A tryptophan, the only one in the site, sat on a short helix of the target, a cytochrome b5 heme-binding domain-containing protein from Daphnia. Around it lay acidic and basic side chains, a few hydrophobic ones and several loops. A 68-residue minibinder was modelled against this surface.

Target sequence: MNTSITDIDLSSLKKALTTATLSQQMVSLASNTFRLAASAITRLQQQQQREAELASLAHLPEYSLEQVSWHDQEDDCWIVLNDKVYNVTKLIHNHPGGSEVMMEQAGRDATLAFRSVGHSIDTIEQVDEFLVGILPAKERIYLRPAK

Starting binder sequence: SLLEDIRRLFYELVPDLPEEYRRELERARTPEEIFDLHKRVLRELGLSEEISYEFVRRYYRIMYEYSQ

Predicted starting complex, target first:
Amino acid sequence: MNTSITDIDLSSLKKALTTATLSQQMVSLASNTFRLAASAITRLQQQQQREAELASLAHLPEYSLEQVSWHDQEDDCWIVLNDKVYNVTKLIHNHPGGSEVMMEQAGRDATLAFRSVGHSIDTIEQVDEFLVGILPAKERIYLRPAK
Amino acid sequence: SLLEDIRRLFYELVPDLPEEYRRELERARTPEEIFDLHKRVLRELGLSEEISYEFVRRYYRIMYEYSQ
């Protein structure tokens, strides 16, 4: 049997390529595991933030979306944002450029409309002073326990 | 579609909807028009509080699902 340098070189080359492939697979697995762990930590932090927010709102009255729907006039205007109920009547009167846009959402859950327009953090913070209530647990979409 | 799902919800909760309201429901072009019709039907027909509550709750669930 004639053992050539080519046979030895092919065996060594195949082993090197196999070793490199395994190293790449192990690096990829470690990277994916890190991303999954980071995602899990982020979800846990978000859940804890939602639970803390719910606790801070526990003293507020509950208003159903049906009850909110009747507050749809310029002199009696409520909206819902992220499961929270706001009486924005005074905001409409003090913000002449935005009264028509706000009246389109009068008596409604405005979360999706505000999300699609991309309202600034400043606008969201202005609404916070008009907080009057929270939705009942059965109606909440955003402030729910994870599960 | 979004409008068809909201119409089905309306019929599910109010299966004996009088013809005048049914025609309005079929003519509605936006979810908001159907929501306003629901408020009027509530007032004029005296629908049960449970039906009213379930319509509004599920209406917003449908809107949320289509936004995803």

All structures and binding effects described here were computed, and only experiments could confirm them.

The starting binder met the target through its third and fourth helices. From helix 3, D36 paired with target R108, while K39 reached target S69, W70 and D72. From helix 4, V56 and Y60 rested on target L65, and Y64 lay against target I141 and Y142. Each variant was made from the template, meaning the best design up to that point, and was compared with it.

The substitution Y60->F was computed to be strongly unfavorable. In the template, the tyrosine lay against target L65 and D109 and made a hydrogen bond to the D109 backbone. Phenylalanine keeps the ring but lacks the hydroxyl, so loss of that bond was a plausible cause. The variant could not be placed reliably on the target, which left its own contacts unknown.

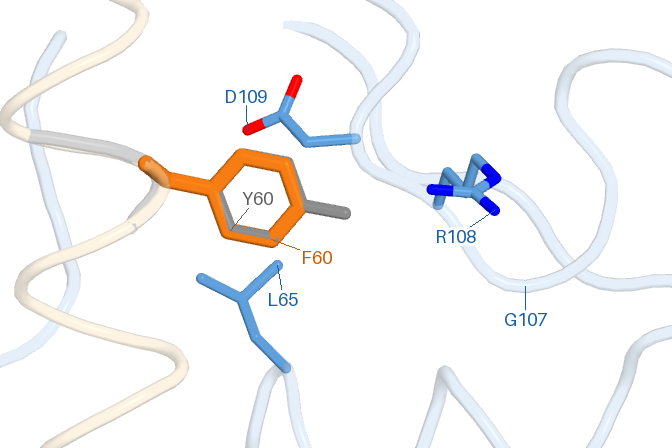
Y60->F laid onto the template's pose, with the old side chain in gray, the new one in orange and target L65, G107, R108 and D109 in blue. The close-ups each come from a single predicted structure, whose polar contacts are dashed; the text follows the consensus of the predictions, so the two can differ.

With S52->Y + Q68->L, computed binding went down sharply. The small binder S52 had touched target E66 and hydrogen-bonded to it, whereas Q68, at the binder's end, had no lasting contact. No dependable pose emerged. A bulky ring may have crowded target E66, but the effects of the two substitutions could not be separated.

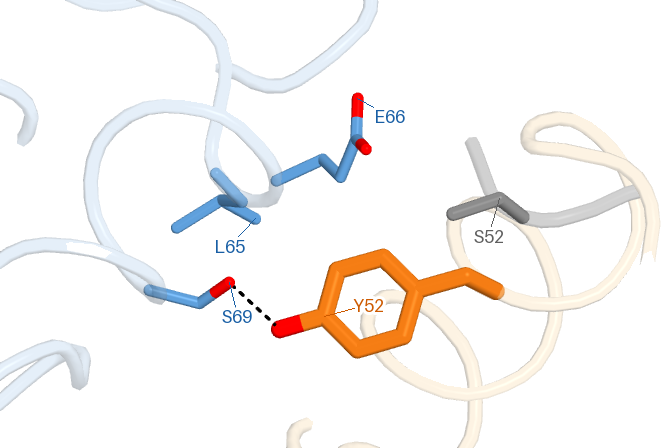
S52->Y beside target L65, E66 and S69.

F35->M was inferior by the score. The phenylalanine had rested on target S69, while methionine found no steady partner. Binder K39, one helical turn away, also lost its hydrogen bond to the target S69 backbone and its packing against S69 and W70. The rigid ring may have seated this part of helix 3 better than a flexible chain could.

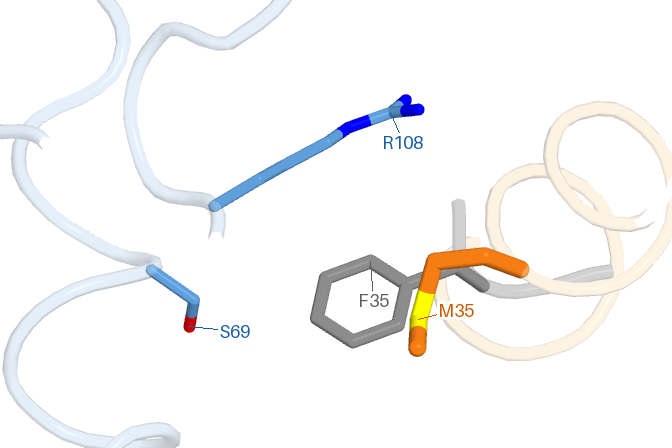
F35->M with target S69 and R108.

K39->F sent computed binding far down. Lysine offers a hydrocarbon stem and a charged tip, and the template used both: K39 lay along target S69 and W70, hydrogen-bonded to the S69 backbone and formed a salt bridge with target D72. Phenylalanine could supply neither polar interaction, which probably mattered, although the variant's position was too uncertain to inspect.

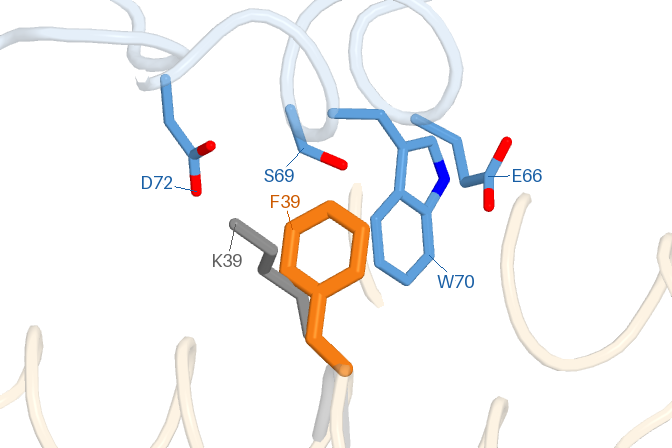
K39->F overlaid on the template's pose, near target E66, S69, W70 and D72.

The Y60->L variant was far inferior by the score. Leucine offered a hydrophobic surface for target L65, but it had neither the reach of tyrosine nor a side-chain donor for the target D109 backbone. The modelling gave no trustworthy arrangement of the complex, so the inference that hydrophobicity alone was insufficient rested on the old contacts.

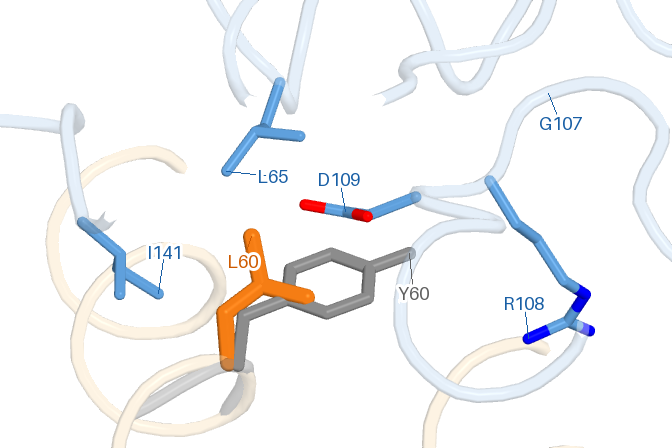
Y60->L laid onto the template's pose, among target L65, G107, R108, D109 and I141.

V56->I + R61->E was computed to be favorable. Isoleucine kept the valine's contacts with target L65 and E66 while adding a little hydrophobic bulk. Binder R61 had hydrogen-bonded to the backbone of target R140 but sat near the like charge of target R144, and glutamate formed a salt bridge with R144 instead. Elsewhere, binder L42 came against target W70, while binder E32 and F35 left target R108 and S69, respectively. Fuller packing, better charge matching or both could have accounted for the gain. The pair was carried forward in the new template.

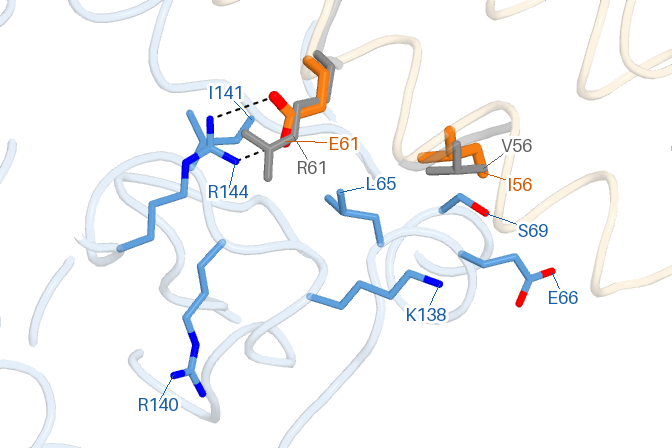
V56->I + R61->E with target L65, E66, R140 and R144 among the surrounding residues.

For D36->W + Y60->R, computed binding went down steeply. Tryptophan gave up the aspartate's salt bridge with target R108, instead touching target D72, E104 and A106 and bonding to the E104 backbone. Arginine stayed against target L65, reached I141, formed salt bridges with target D83 and D109, and exchanged the hydrogen bond to the D109 backbone for one to the E139 backbone. Meanwhile, binder L42, Y53 and I56 each lost some packing. The new polar contacts evidently did not repay the losses, though neither substitution could be blamed alone.

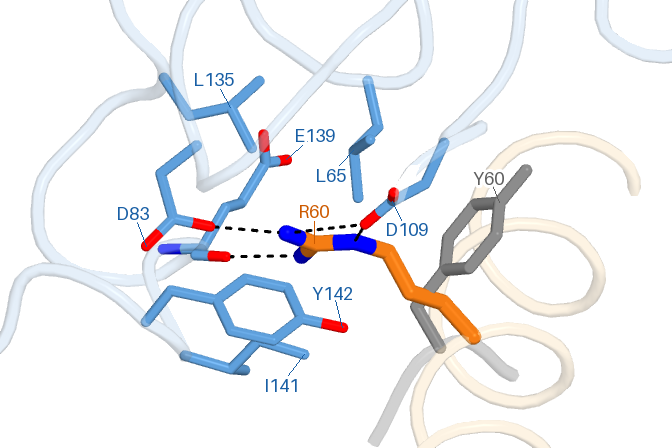
Y60->R near target L65, D83, D109, E139 and I141.

Y60->L, now made in the template carrying I56 and E61, was computed to be very unfavorable. As before, the binder had no well-defined placement. The nearby changes on helix 4 apparently could not make up for removing the ring on target L65 and the hydrogen bond to target D109.

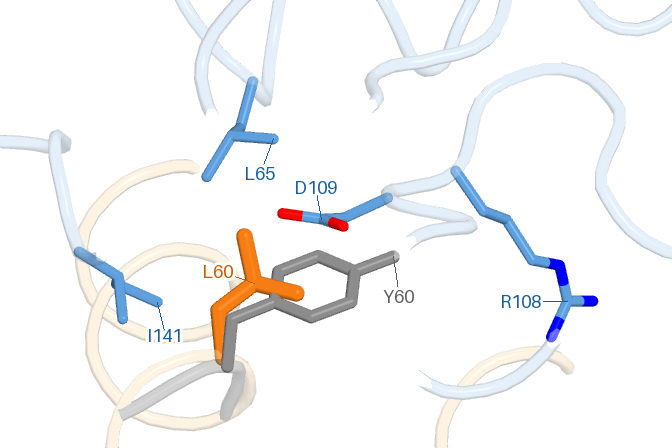
Y60->L superimposed on the template's pose, with target L65, R108, D109 and I141.

S67->E proved inferior by the score. Glutamate preserved the serine's contact with target L112 and added a salt bridge to target R115. Other contacts appeared too, including a hydrogen bond from binder Y64 to target D109, but binder L42 left target W70 and binder Y53 stopped packing against target S64 and E139. These mixed changes did not clearly explain the result. An exposed salt bridge often yields little, because both charges must give up some contact with water.

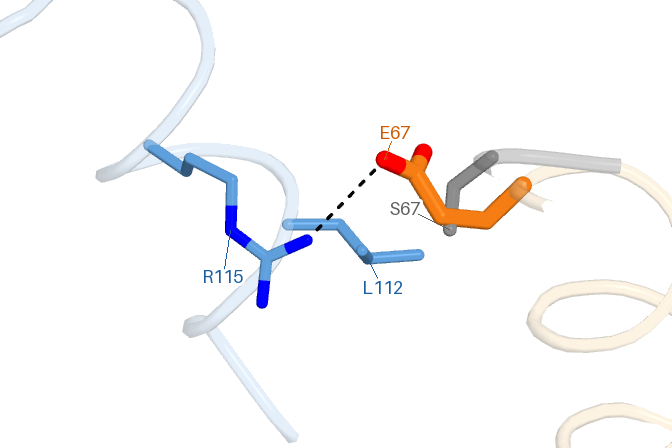
S67->E next to target L112 and R115.

With L42->K, computed binding went up. Leucine had simply leaned on target W70. Lysine maintained that contact and added a salt bridge with target E66, so it probably suited a spot where an aromatic ring and an acid lay side by side. Binder E32 also regained its contact with target R108, and binder S52 its hydrogen bond to target E66. K42 joined I56 and E61 in the template.

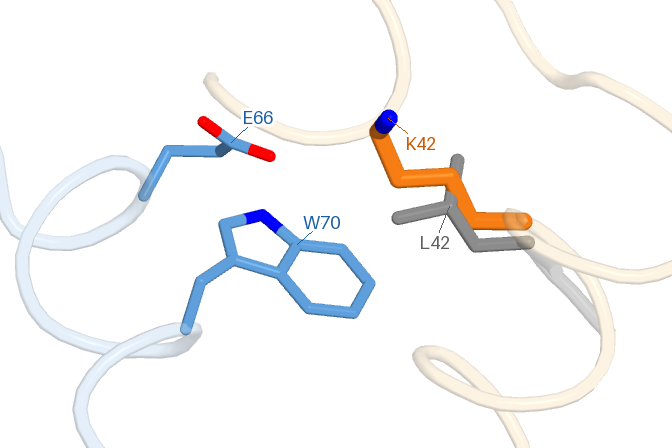
L42->K alongside target E66 and W70.

The charge reversal D36->R was computed to be unfavorable. Aspartate had formed a salt bridge with target R108, whereas arginine only grazed target E104. Hydrogen bonds appeared from binder Y53 to target E139 and from binder Y59 to target R108, but binder S52 and Y53 lost some packing. The simplest reading was that a position facing a target arginine was better served by an acid.

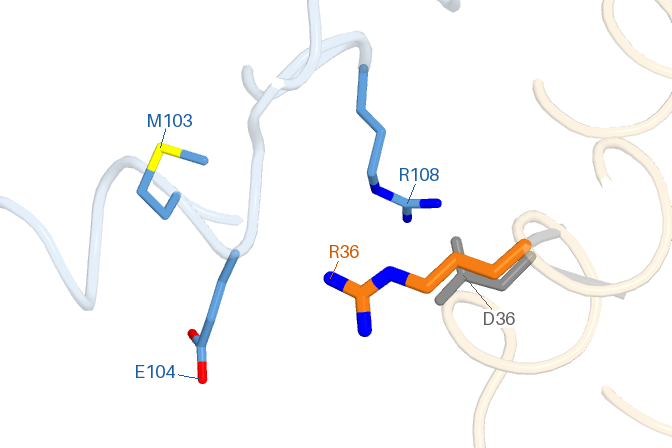
D36->R with target M103, E104 and R108.

Y60->F, repeated in the template containing K42, was far inferior by the score. Once more, the complex could not be modelled with confidence. The added salt bridge on helix 3 seemed to offer no protection against losing the hydroxyl that linked helix 4 to the backbone of target D109.

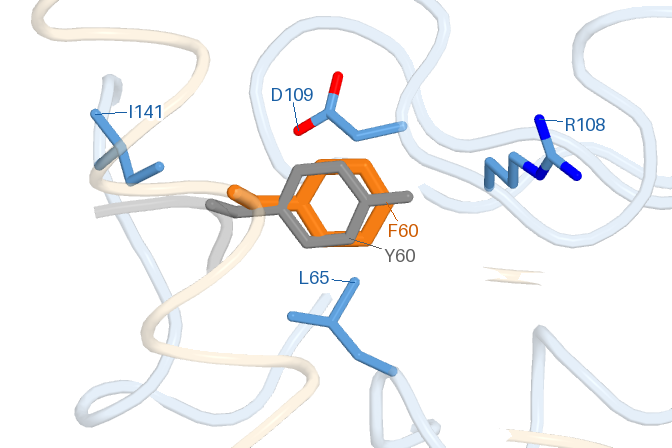
Y60->F near target L65, R108, D109 and I141.

When Y60->R was made alone, computed binding went down by a wide margin. Arginine again touched target L65, D109 and I141, paired with D83 and D109, and bonded to the target E139 backbone in place of the D109 backbone. The binder shifted, however, with its E32 leaving target R108 and its K39 losing hold of target S69. Accommodating arginine may have pulled helix 3 out of place, a reminder to judge a substitution across the whole interface.

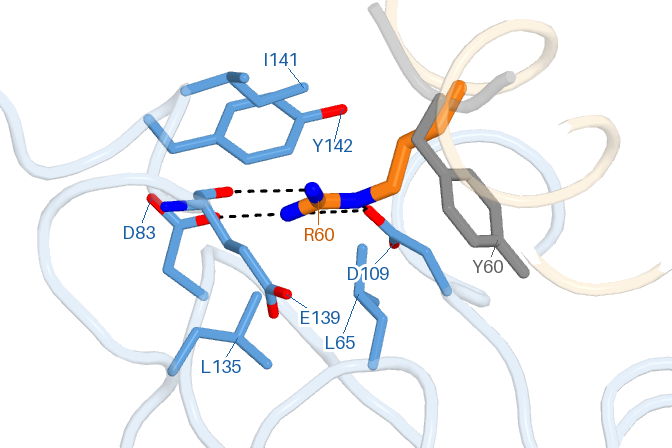
Y60->R among target L65, D83, D109, L135, E139, I141 and Y142.

K39->L + Y60->K was computed to be highly unfavorable. Leucine could not reproduce the lysine's salt bridge with target D72 or its bond to the target S69 backbone, and lysine at position 60 put a flexible chain where a ring had covered target L65. With both helices altered and no reliable pose to examine, the share of each substitution remained unknown.

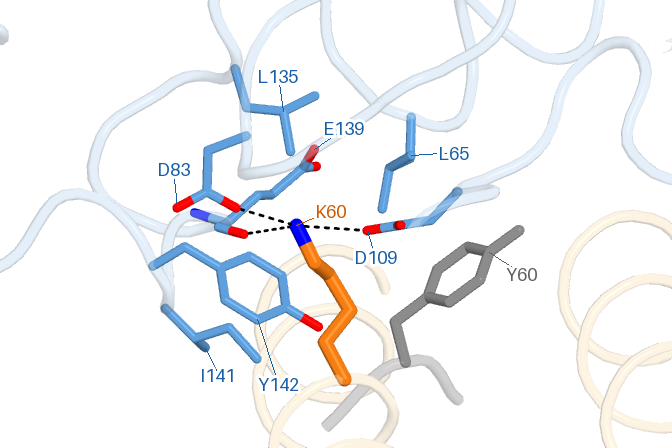
Y60->K in the vicinity of target L65, D83, D109, E139 and I141.

S52->G came out greatly inferior by the score. Serine had packed against target E66 and hydrogen-bonded to it, while glycine hardly reached it. The effect spread to helix 3, where binder K39 lost its packing on target S69 and W70, and binder K42 also came off W70. Glycine makes a backbone more flexible and tends to destabilize helices, which may have mattered as well as the missing side chain.

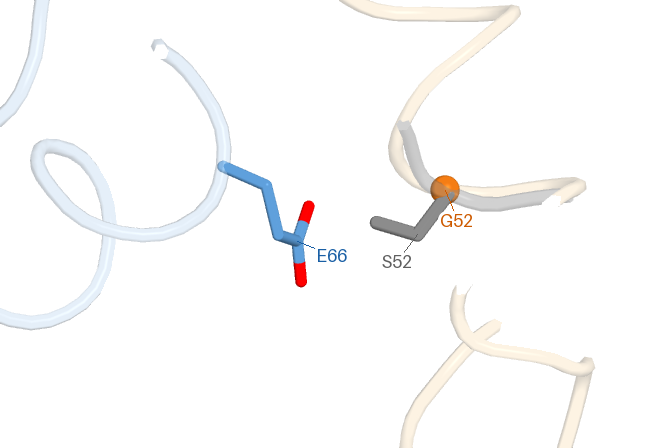
S52->G beside target E66.

Y53->R was superior by the score. Tyrosine had rested on target S64 and E139. Arginine kept the S64 contact, extended to target E66 and formed a salt bridge with E139, so a long cationic side chain appeared to fit well between these acids. Binder F35 returned to target S69, and binder Y60 gained contact with target R108. Binder S52 lost its contacts with target E66, which suggested that their loss alone had not explained the glycine result. R53 was kept in the template.

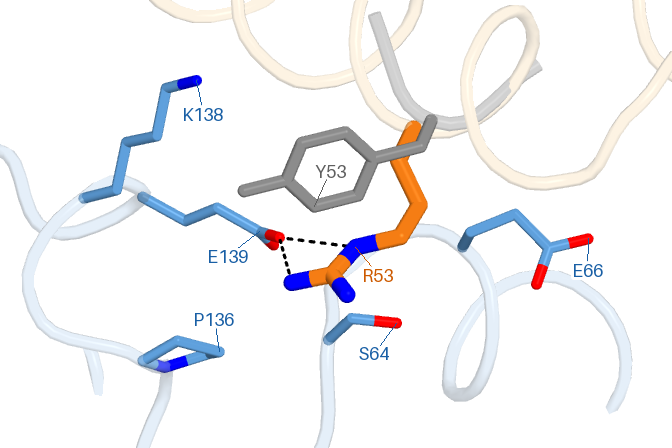
Y53->R with target S64, E66, P136, K138 and E139.

In the template bearing R53, Y60->F drove computed binding far down. This time the contacts could be read. Phenylalanine lay against target L65, R108 and D109 just as tyrosine had, but the hydrogen bond to the D109 backbone was gone. Binder E32 and F35 lost packing, and binder K39 lost its bond to the target S69 backbone and approached the like charge of target R108. Since only the hydroxyl had been removed, it probably helped hold the whole binder in register.

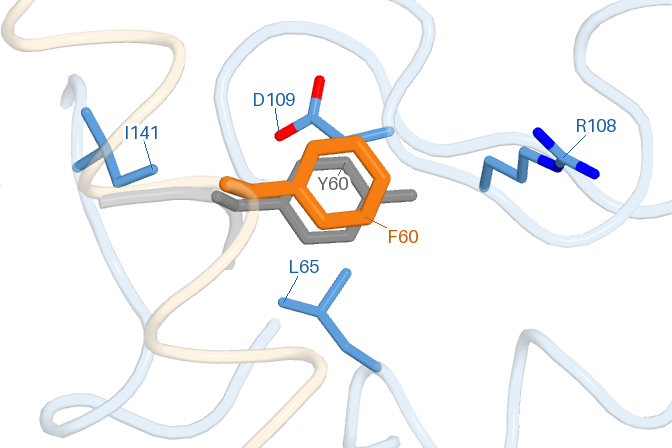
Y60->F shown with target L65, R108, D109 and I141.

The reversion E61->R left computed binding essentially unchanged, and the template kept E61. A salt bridge with target R144 gave way to two neighboring positive charges, yet the expected penalty did not appear. This hinted that V56->I had contributed more to the earlier paired gain, although that substitution was never made alone and the template had since changed.

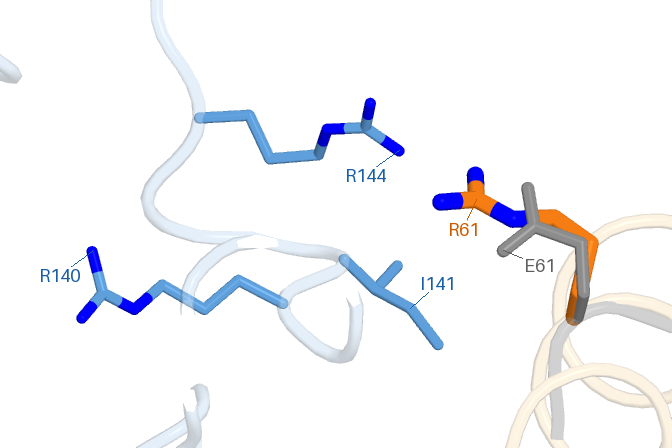
E61->R near target R140, I141 and R144.

R43->W was about level with the template by the score and was not adopted. Arginine had only brushed target W70, and tryptophan did no more. The position seemed too peripheral for an added aromatic ring to stack usefully against the target's own.

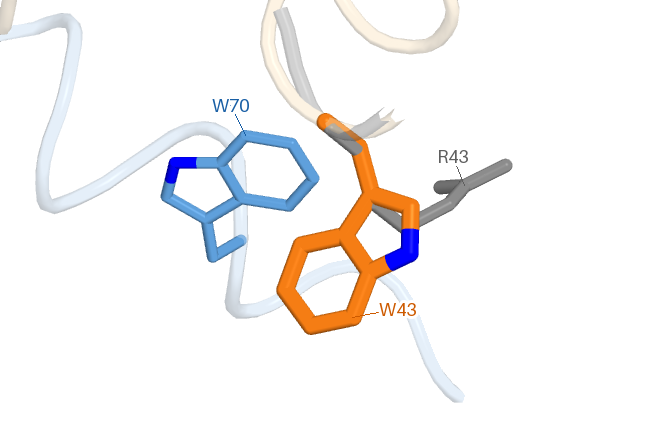
R43->W next to target W70.

The best design overall carried L42->K + Y53->R + V56->I + R61->E. It was far superior to the starting binder by the score, and its interface was predicted with confidence.

Final binder sequence: SLLEDIRRLFYELVPDLPEEYRRELERARTPEEIFDLHKRVKRELGLSEEISREFIRRYYEIMYEYSQ

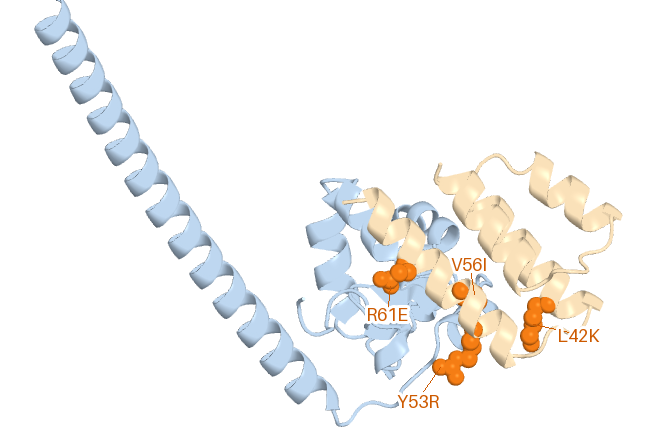
The whole final complex, with the target in pale blue, the binder in pale orange and the side chains that differ from the start as orange spheres.

Above all, the predictions favored tyrosine at binder position 60, with its ring against target L65, R108 and D109 and its hydroxyl bonded to the D109 backbone. On helix 3, they favored lysine at 39 for target S69, W70 and D72, phenylalanine at 35 for target S69, and an acid at 36 for target R108. Long basic side chains suited positions 42 and 53, where they met target E66 and E139. The best design also had a branched hydrophobic residue at 56 on target L65 and small serines at 52 and 67. Its Y64 covered target I141 and Y142, though that position was never varied.

Binder position 61 accepted either charge, and position 43 gained nothing from tryptophan. The predictions weighed against replacing Y60, even with phenylalanine, and against a hydrophobic residue at 39, methionine at 35, arginine at 36, glycine at 52 and possibly a bulky ring there too. New salt bridges accompanied gains in computed binding when the surrounding packing largely survived, whereas those from arginine at 60 and glutamate at 67 came with losses elsewhere and a poorer prediction.